# Mutating a minibinder against (S)-ureidoglycine aminohydrolase

The target is a bacterial (S)-ureidoglycine aminohydrolase cupin domain-containing protein.

Target sequence: MEKVKVWKPTEEEIKKAKMWPTWSKEESVFDWYYDEPEQFYVVEGEVEVTLDDGTKVSFGAGNMVWFNASVKCTWNVKKKIFKHYSIG

Starting binder: QTVAEAVRSAREQYYNKQQQYYKAAASGDPGSRRIAIRMIGRNIRYFEAKMRELAEEYRRELDQ

Here is the predicted structure of the unmutated complex.
């Protein structure tokens, strides 16, 4: 099963996502483990995520992103991220 | 990775996850709320277990 997906969402998807809670993070590098799947819409920022197998995935403003459960990764926030997120 | 670095990393992840879970638990998104409420408790238990593991490793380092 795929670990991460990045796409350009439809206007309807964006509208729904903007109802979700928000989170932001300054430029930083940190580890993250996804206990549950998470989907988020990026309003602002630029991030490169490295999965534990070395795979790199980049995303930024205007992207919808989905991570599967049981994913270990390292986030490199290159520009302050602001996102709307939904767990599950 | 040193024990000190591992402790810092674990604490940062714990606090970042709790922040997200609390915000999701307070949101109007019912699916996300239900999962988040459950995950607040699980994150506490995971962090406690990780801290015990690191304390044991630290003790072994002092003996070397």
């Amino acid at each position: 099963m795929e670990k991460v997906k990045v796409w350009k969402p439809t206007e309807e998807e964006i509208k729904k996502a903007k109802m979700w809670p928000t989170w932001s993070k300054e430029e930083s590098v940190f580890d993250w483990y996804y206990d549950e799947p998470e989907q988020f819409y990026v309003v602002e920022g630029e991030v490169e995520v490295t999965l534990d197998d070395g795979t790199k995935v980049s995303f930024g403003a205007g992207n919808m992103v989905w991570f599967n459960a049981s994913v270990k990764c390292t986030w490199n926030v290159k520009k302050k991220i602001f996102k709307h997120y939904s767990i599950g | 990775q040193t024990v000190a670095e591992a402790v810092r990393s674990a604490r940062e992840q714990y606090y970042n996850k709790q922040q997200q879970y609390y915000k999701a638990a307070a949101s109007g998104d019912p699916g996300s709320r239900r999962i988040a409420i459950r995950m607040i408790g699980r994150n506490i238990r995971y962090f406690e277990a990780k801290m015990r593991e690191l304390a044991e490793e630290y003790r072994r380092e002092l003996d070397q």

All structures and binding effects here are computed, and would need confirming by experiment.

## K23N

The first mutant replaces K23, in the binder's first helix, with asparagine. The starting design has no reliably predicted position on the target, so the lysine has no contacts to describe.

The K23N change seems to help predicted binding. The binder now settles into place, with N23 hydrogen bonding to the backbone of target T22. A short, neutral amide may suit that exposed strand better than a long, charged lysine. This mutant becomes the reference, the best design so far and the base for further mutations.

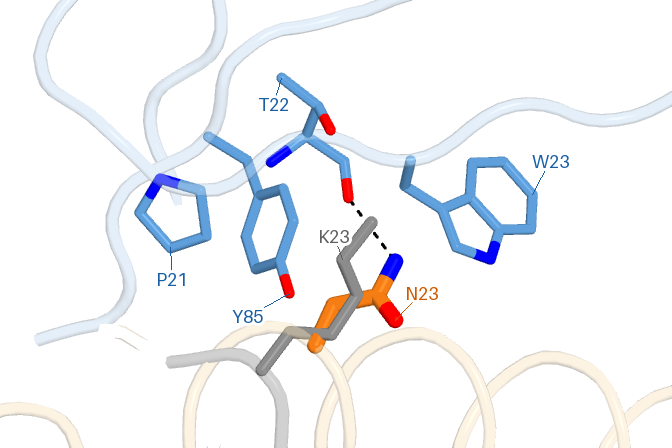
K23N, with the old side chain in gray, the new one in orange, and target P21, T22, W23 and Y85 in blue. Only one of the repeated predictions is pictured each time, with dashes for its possible hydrogen bonds; the text follows the consensus of the predictions, so the two can differ.

## N16E/N23W

Both mutations sit in the first helix. Binder N16 rests against target W23 and W32 and hydrogen bonds to target K25, while binder N23 holds the backbone of target T22.

N16E/N23W appears to impair predicted binding. E16 forms a salt bridge with target K25, but the new tryptophan only grazes target P21 and Y85, and the bond to T22 is gone. Binder Q19 and Q20 also lose hydrogen bonds, to target W23 and E38 respectively. These losses may outweigh the gains, though either mutation could be responsible. Neither is kept.

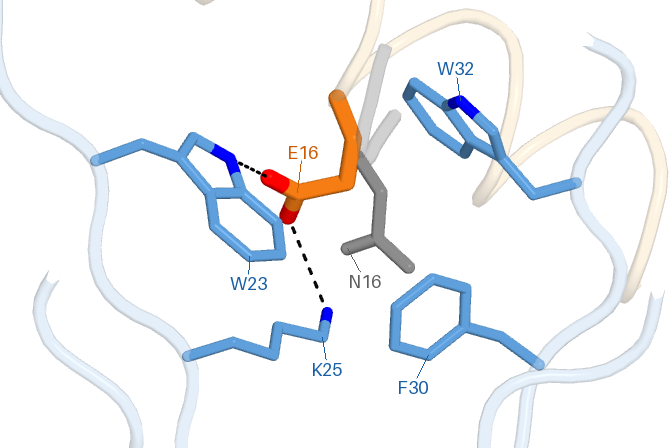
N16E beside target W23, K25, F30 and W32.

## Q13V

Binder Q13, in the first helix, lies against target D31 and W32 and hydrogen bonds to the backbone of Y33.

Where Q13V is made, predicted affinity falls sharply, and the binder can no longer be placed with confidence. Valine is shorter than glutamine, has no polar group to offer the target's backbone, and is less comfortable in a helix. Any of these could cost the binder an anchor. The reference keeps Q13.

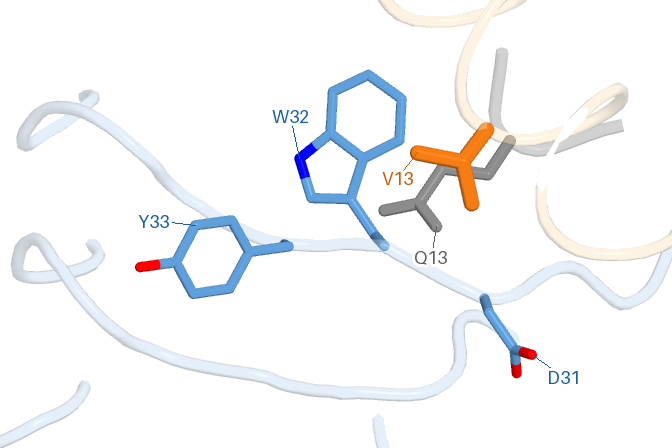
Q13V with target D31, W32 and Y33.

## G31R

Binder G31, near the start of the second helix, makes no lasting contact with the target.

Should G31R be made, recognition of the target is predicted to improve. The arginine only brushes target S86 and I87, so its contacts explain little. Replacing a flexible glycine may steady the helix, and a positive charge may suit a site with several acidic residues. G31R joins the reference.

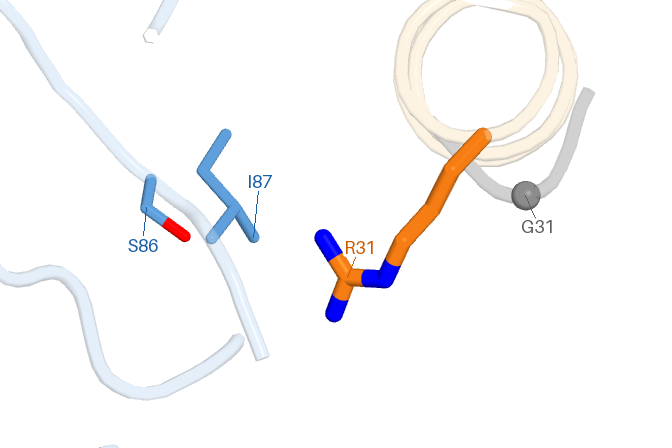
G31R near target S86 and I87.

## S32Q

Next door in the second helix, binder S32 makes only glancing contact with target P21.

Against the target, the S32Q mutant performs better than the reference in the prediction. Q32 packs against target P21 and S86, and hydrogen bonds to S86 and the backbone of I87. Binder S27 and R42 also settle against target P21 and D35, respectively. Glutamine probably carries its polar tip across a gap that serine cannot span. The mutation is carried forward.

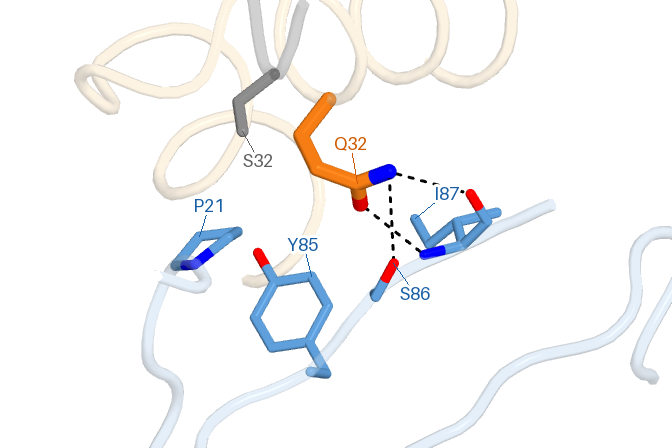
S32Q among target P21, Y85, S86 and I87.

## A24V/R42H

Binder A24, in the first helix, nestles against target P21 and Y85, and its backbone hydrogen bonds to Y85. Binder R42, in the second, leans on target D35 and forms a salt bridge with E36.

It seems that A24V/R42H, placed in the reference, is strongly unfavorable to modelled binding. V24 touches target Y85 and I87 but loses P21 and the hydrogen bond. H42 hydrogen bonds to target D35 and gives up the salt bridge, while binder Q19 lets go of target W23. Valine may crowd a close approach, and histidine is a shorter, mostly neutral stand-in for arginine. Their effects cannot be separated, and both are dropped.

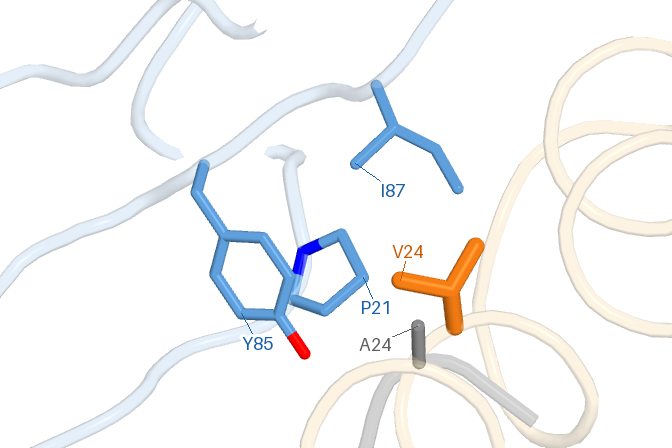
A24V with target P21, Y85 and I87.

## Q20F

Binder Q20, in the first helix, sits among target W23, W32 and Y85. Its side chain hydrogen bonds to target E38 and K83, and its backbone to Y85.

The Q20F change seems to hurt predicted binding badly. F20 keeps the aromatic neighbors and the backbone bond, and even reaches target I87, but cannot hydrogen bond to E38 or K83. The likely lesson is that an aromatic pocket can still need a polar occupant, since covering charged groups without giving them partners is costly. Q20 stays.

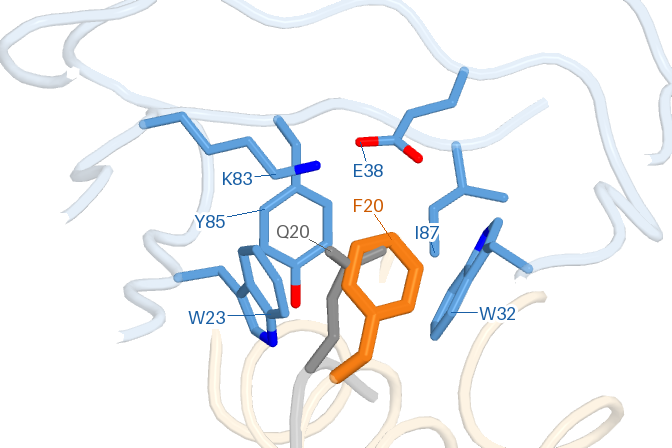
Q20F amid target W23, W32, E38, K83, Y85 and I87.

## Q32M/M39N

In the second helix, binder Q32 touches target P21 and hydrogen bonds to S86 and the backbone of I87. Binder M39 rests on target E36.

Q32M/M39N appears to weaken computed binding. M32 lies against target P21, S86 and I87 without glutamine's hydrogen bonds, while N39 adds one to target E36. Binder A24 also loses its packing on target P21 and Y85. The missing amide at position 32 is a plausible cause, but so is the smaller, more polar side chain at 39. The reference is unchanged.

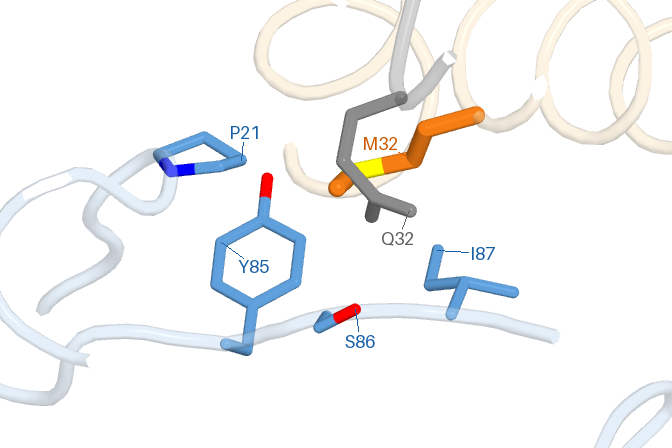
Q32M beside target P21, Y85, S86 and I87.

## S27M/I35W

Binder S27, in the loop between the helices, touches target P21. Binder I35, in the second helix, meets target I87.

Where S27M/I35W is made, the binder's expected affinity drops steeply. Both new residues keep the old partners, and W35 also reaches target G88. However, binder Q32 loses its hydrogen bond to target S86, and binder Q13 and R42 stop packing against target D31 and D35, respectively. Added bulk at one or both positions may shift the binder on its site. Neither mutation is retained.

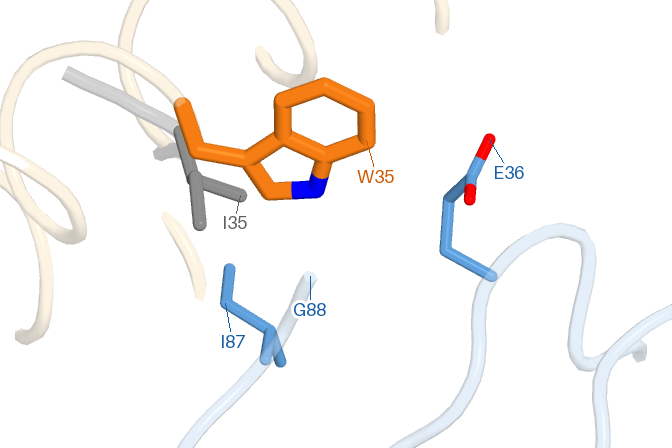
I35W near target E36, I87 and G88.

## K17W/M39R

Binder K17, in the first helix, lies along target W32 and hydrogen bonds to the backbone of Y33. Binder M39 contacts target E36.

Should K17W/M39R be made, recognition is predicted to deteriorate severely. No dependable bound arrangement emerges, so there are no new contacts to inspect. Tryptophan may fit poorly in lysine's slim space, or arginine may disturb the packing at 39 despite the acidic residues nearby. The pair is discarded.

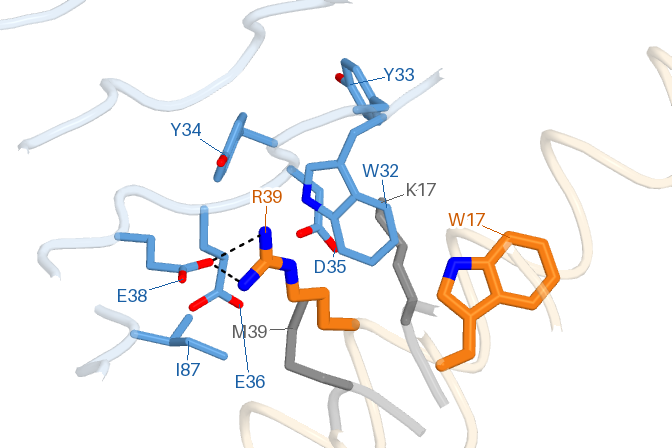
K17W and M39R with target W32, Y33, D35, E36, E38 and I87.

## N16D/R31E

In the current reference, binder N16 hydrogen bonds to target K25, and binder R31 to the backbone of target I87. This mutant makes both positions acidic.

Against the target, N16D/R31E is computed to perform far worse than the reference. D16 forms a salt bridge with target K25 and touches W23 and W32, but E31 has no stable partner. Binder Q19 loses its hydrogen bond to target W23, and binder Q20 its packing on target W32. Extra negative charge may be unwelcome at this site, although the pair cannot show which position matters more. N16 and R31 remain.

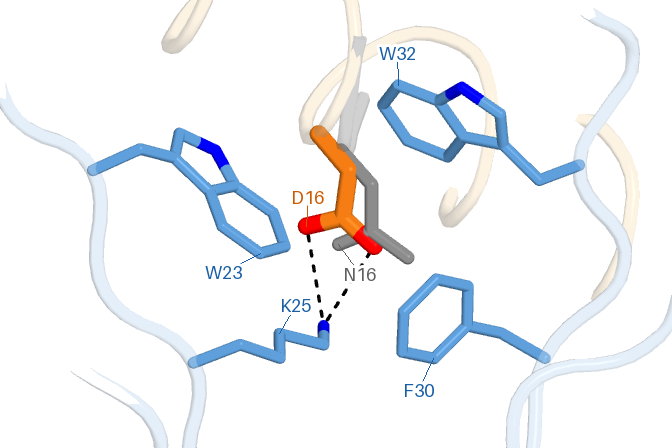
N16D, from the double mutant, with target W23, K25, F30 and W32.

## Q20W/A24I

These positions are a turn apart in the first helix. Binder Q20 reaches between aromatic rings to target E38 and K83, while binder A24 sits against target P21 and Y85.

In the reference, Q20W/A24I seems unfavorable to predicted binding. The new tryptophan contacts target W23, W32, E38 and Y85 but makes none of glutamine's hydrogen bonds. I24, like valine before it, trades target P21 for I87 and loses the backbone bond to Y85. Binder Q13 also pulls away from target D31 and W32. Larger nonpolar side chains again look like a poor exchange for precise polar contacts, and both are left behind.

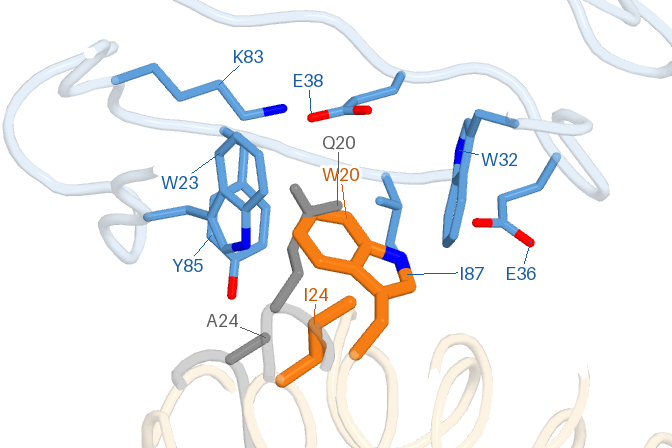
Q20W and A24I with target W23, W32, E38, K83, Y85 and I87.

## N16D

This time binder N16, the hydrogen bond partner of target K25, becomes aspartate on its own.

The N16D change seems to do great harm to modelled binding. D16 again forms a salt bridge with target K25 and packs against W23 and W32. Again binder Q19 loses its bond to target W23, and binder Q20 its contact with target W32. Aspartate is nearly the same shape as asparagine, so charge is the likely problem: the salt bridge may not repay the cost of stripping water from a carboxylate beside two tryptophans. That would also fit the mutant containing N16E. The reference keeps N16.

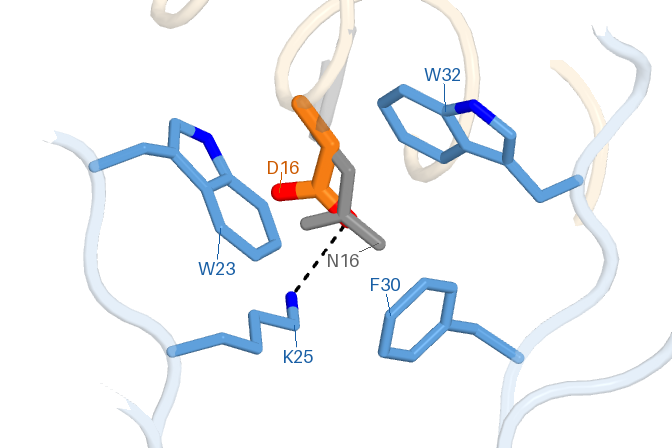
N16D alone, beside target W23, K25, F30 and W32.

## D29M/M39L

Binder D29, in the loop, scarcely reaches target W20. Binder M39, in the second helix, lies against target E36.

D29M/M39L appears to improve predicted binding. M29 packs against target W20, and L39 spans target D35, E36 and I87. Binder K17 gains a salt bridge with target D35, though binder Q32 slips off target P21. Methionine plausibly suits a tryptophan ring better than aspartate does, and leucine may fill its space more snugly. Either could account for the gain, and both enter the reference.

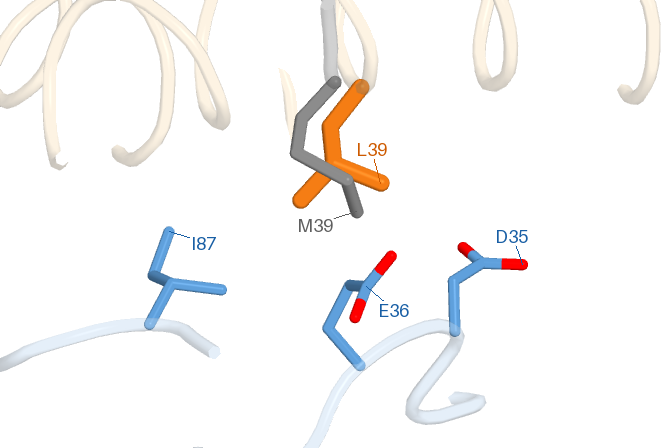
M39L with target D35, E36 and I87.

## A6K/Y46W

Binder A6 is in the first helix and Y46 in the second. Neither has a persistent contact with the target.

Where A6K/Y46W is made, predicted affinity climbs. K6 and W46 make no steady contact either, so the interface does not explain the result. An effect on the binder's own fold or overall charge is possible. Both mutations are kept.

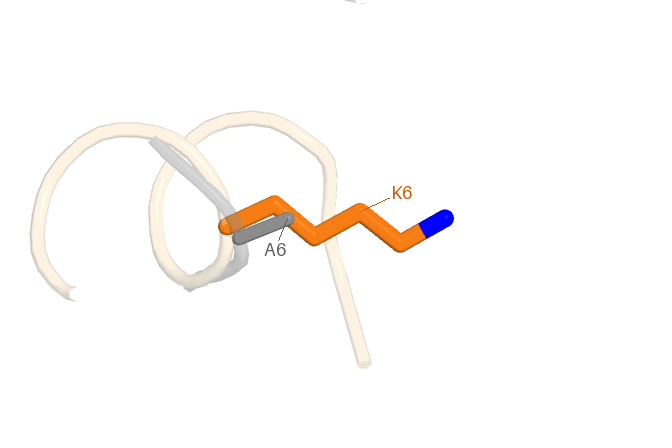
A6K, with no target residue close enough to be drawn.

## K17R/L39F

Binder K17 now touches target W32, hydrogen bonds to the backbone of Y33 and pairs with D35. Binder L39 packs against target D35, E36 and I87.

Should K17R/L39F be made, recognition of the target is expected to deteriorate greatly. R17 keeps target W32 and the salt bridge but loses the bond to Y33. F39 no longer touches target I87, and binder R42 stops packing against target D35. Conserving charge or hydrophobicity may not be enough when shape changes, though the blame cannot be assigned to either mutation. The reference stands.

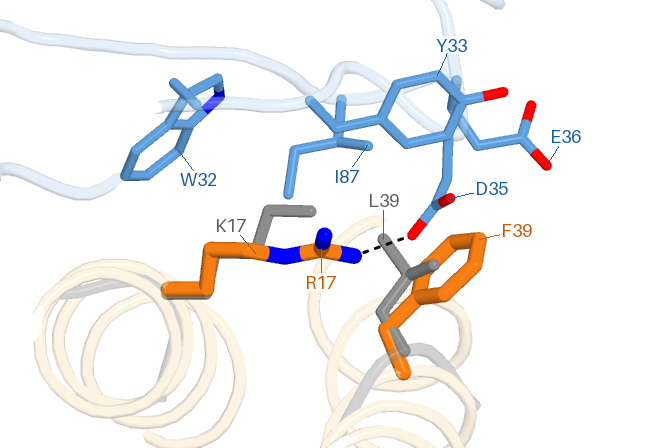
K17R and L39F with target W32, Y33, D35, E36 and I87.

## A6K/K23N/D29M/G31R/S32Q/M39L/Y46W

The best design overall combines these mutations. It has a confidently modelled interface and is predicted to bind far better than the start.

Final binder: QTVAEKVRSAREQYYNKQQQYYNAAASGMPRQRRIAIRLIGRNIRWFEAKMRELAEEYRRELDQ

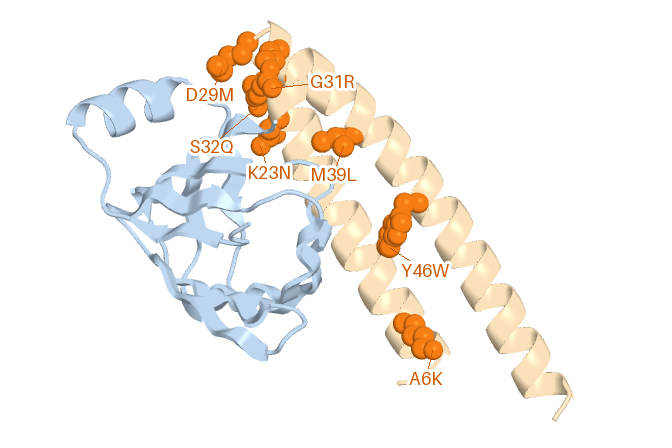
The final complex, with the target in pale blue, the binder in pale orange, and side chains that differ from the start as orange spheres.

## What this target wants from a binder

The predictions favor a first helix that lays polar side chains across target W23, W32 and Y85. Binder Q13 bonds to the backbone of target Y33, a neutral N16 to target K25, and Q20 to target E38 and K83. A single mutation at each of these positions is very costly. Asparagine is favored at binder position 23, where it meets the backbone of target T22. Paired mutants also suggest keeping lysine at 17 and a small alanine at 24.

In the second helix, the predictions favor arginine at 31 and glutamine at 32, both reaching the backbone of target I87. With less certainty, they favor medium-sized nonpolar side chains nearby: the binder's loop residue M29 on target W20, and binder I35 and L39 around target I87. Binder R38 and R42 supply positive charge opposite target E36 and D35.

The changes to avoid are an acid at binder position 16, valine at 13, an aromatic ring at 20, and probably extra bulk at 24, 35 or 39. In these models, a new salt bridge or broader packing seldom makes up for losing well-placed hydrogen bonds.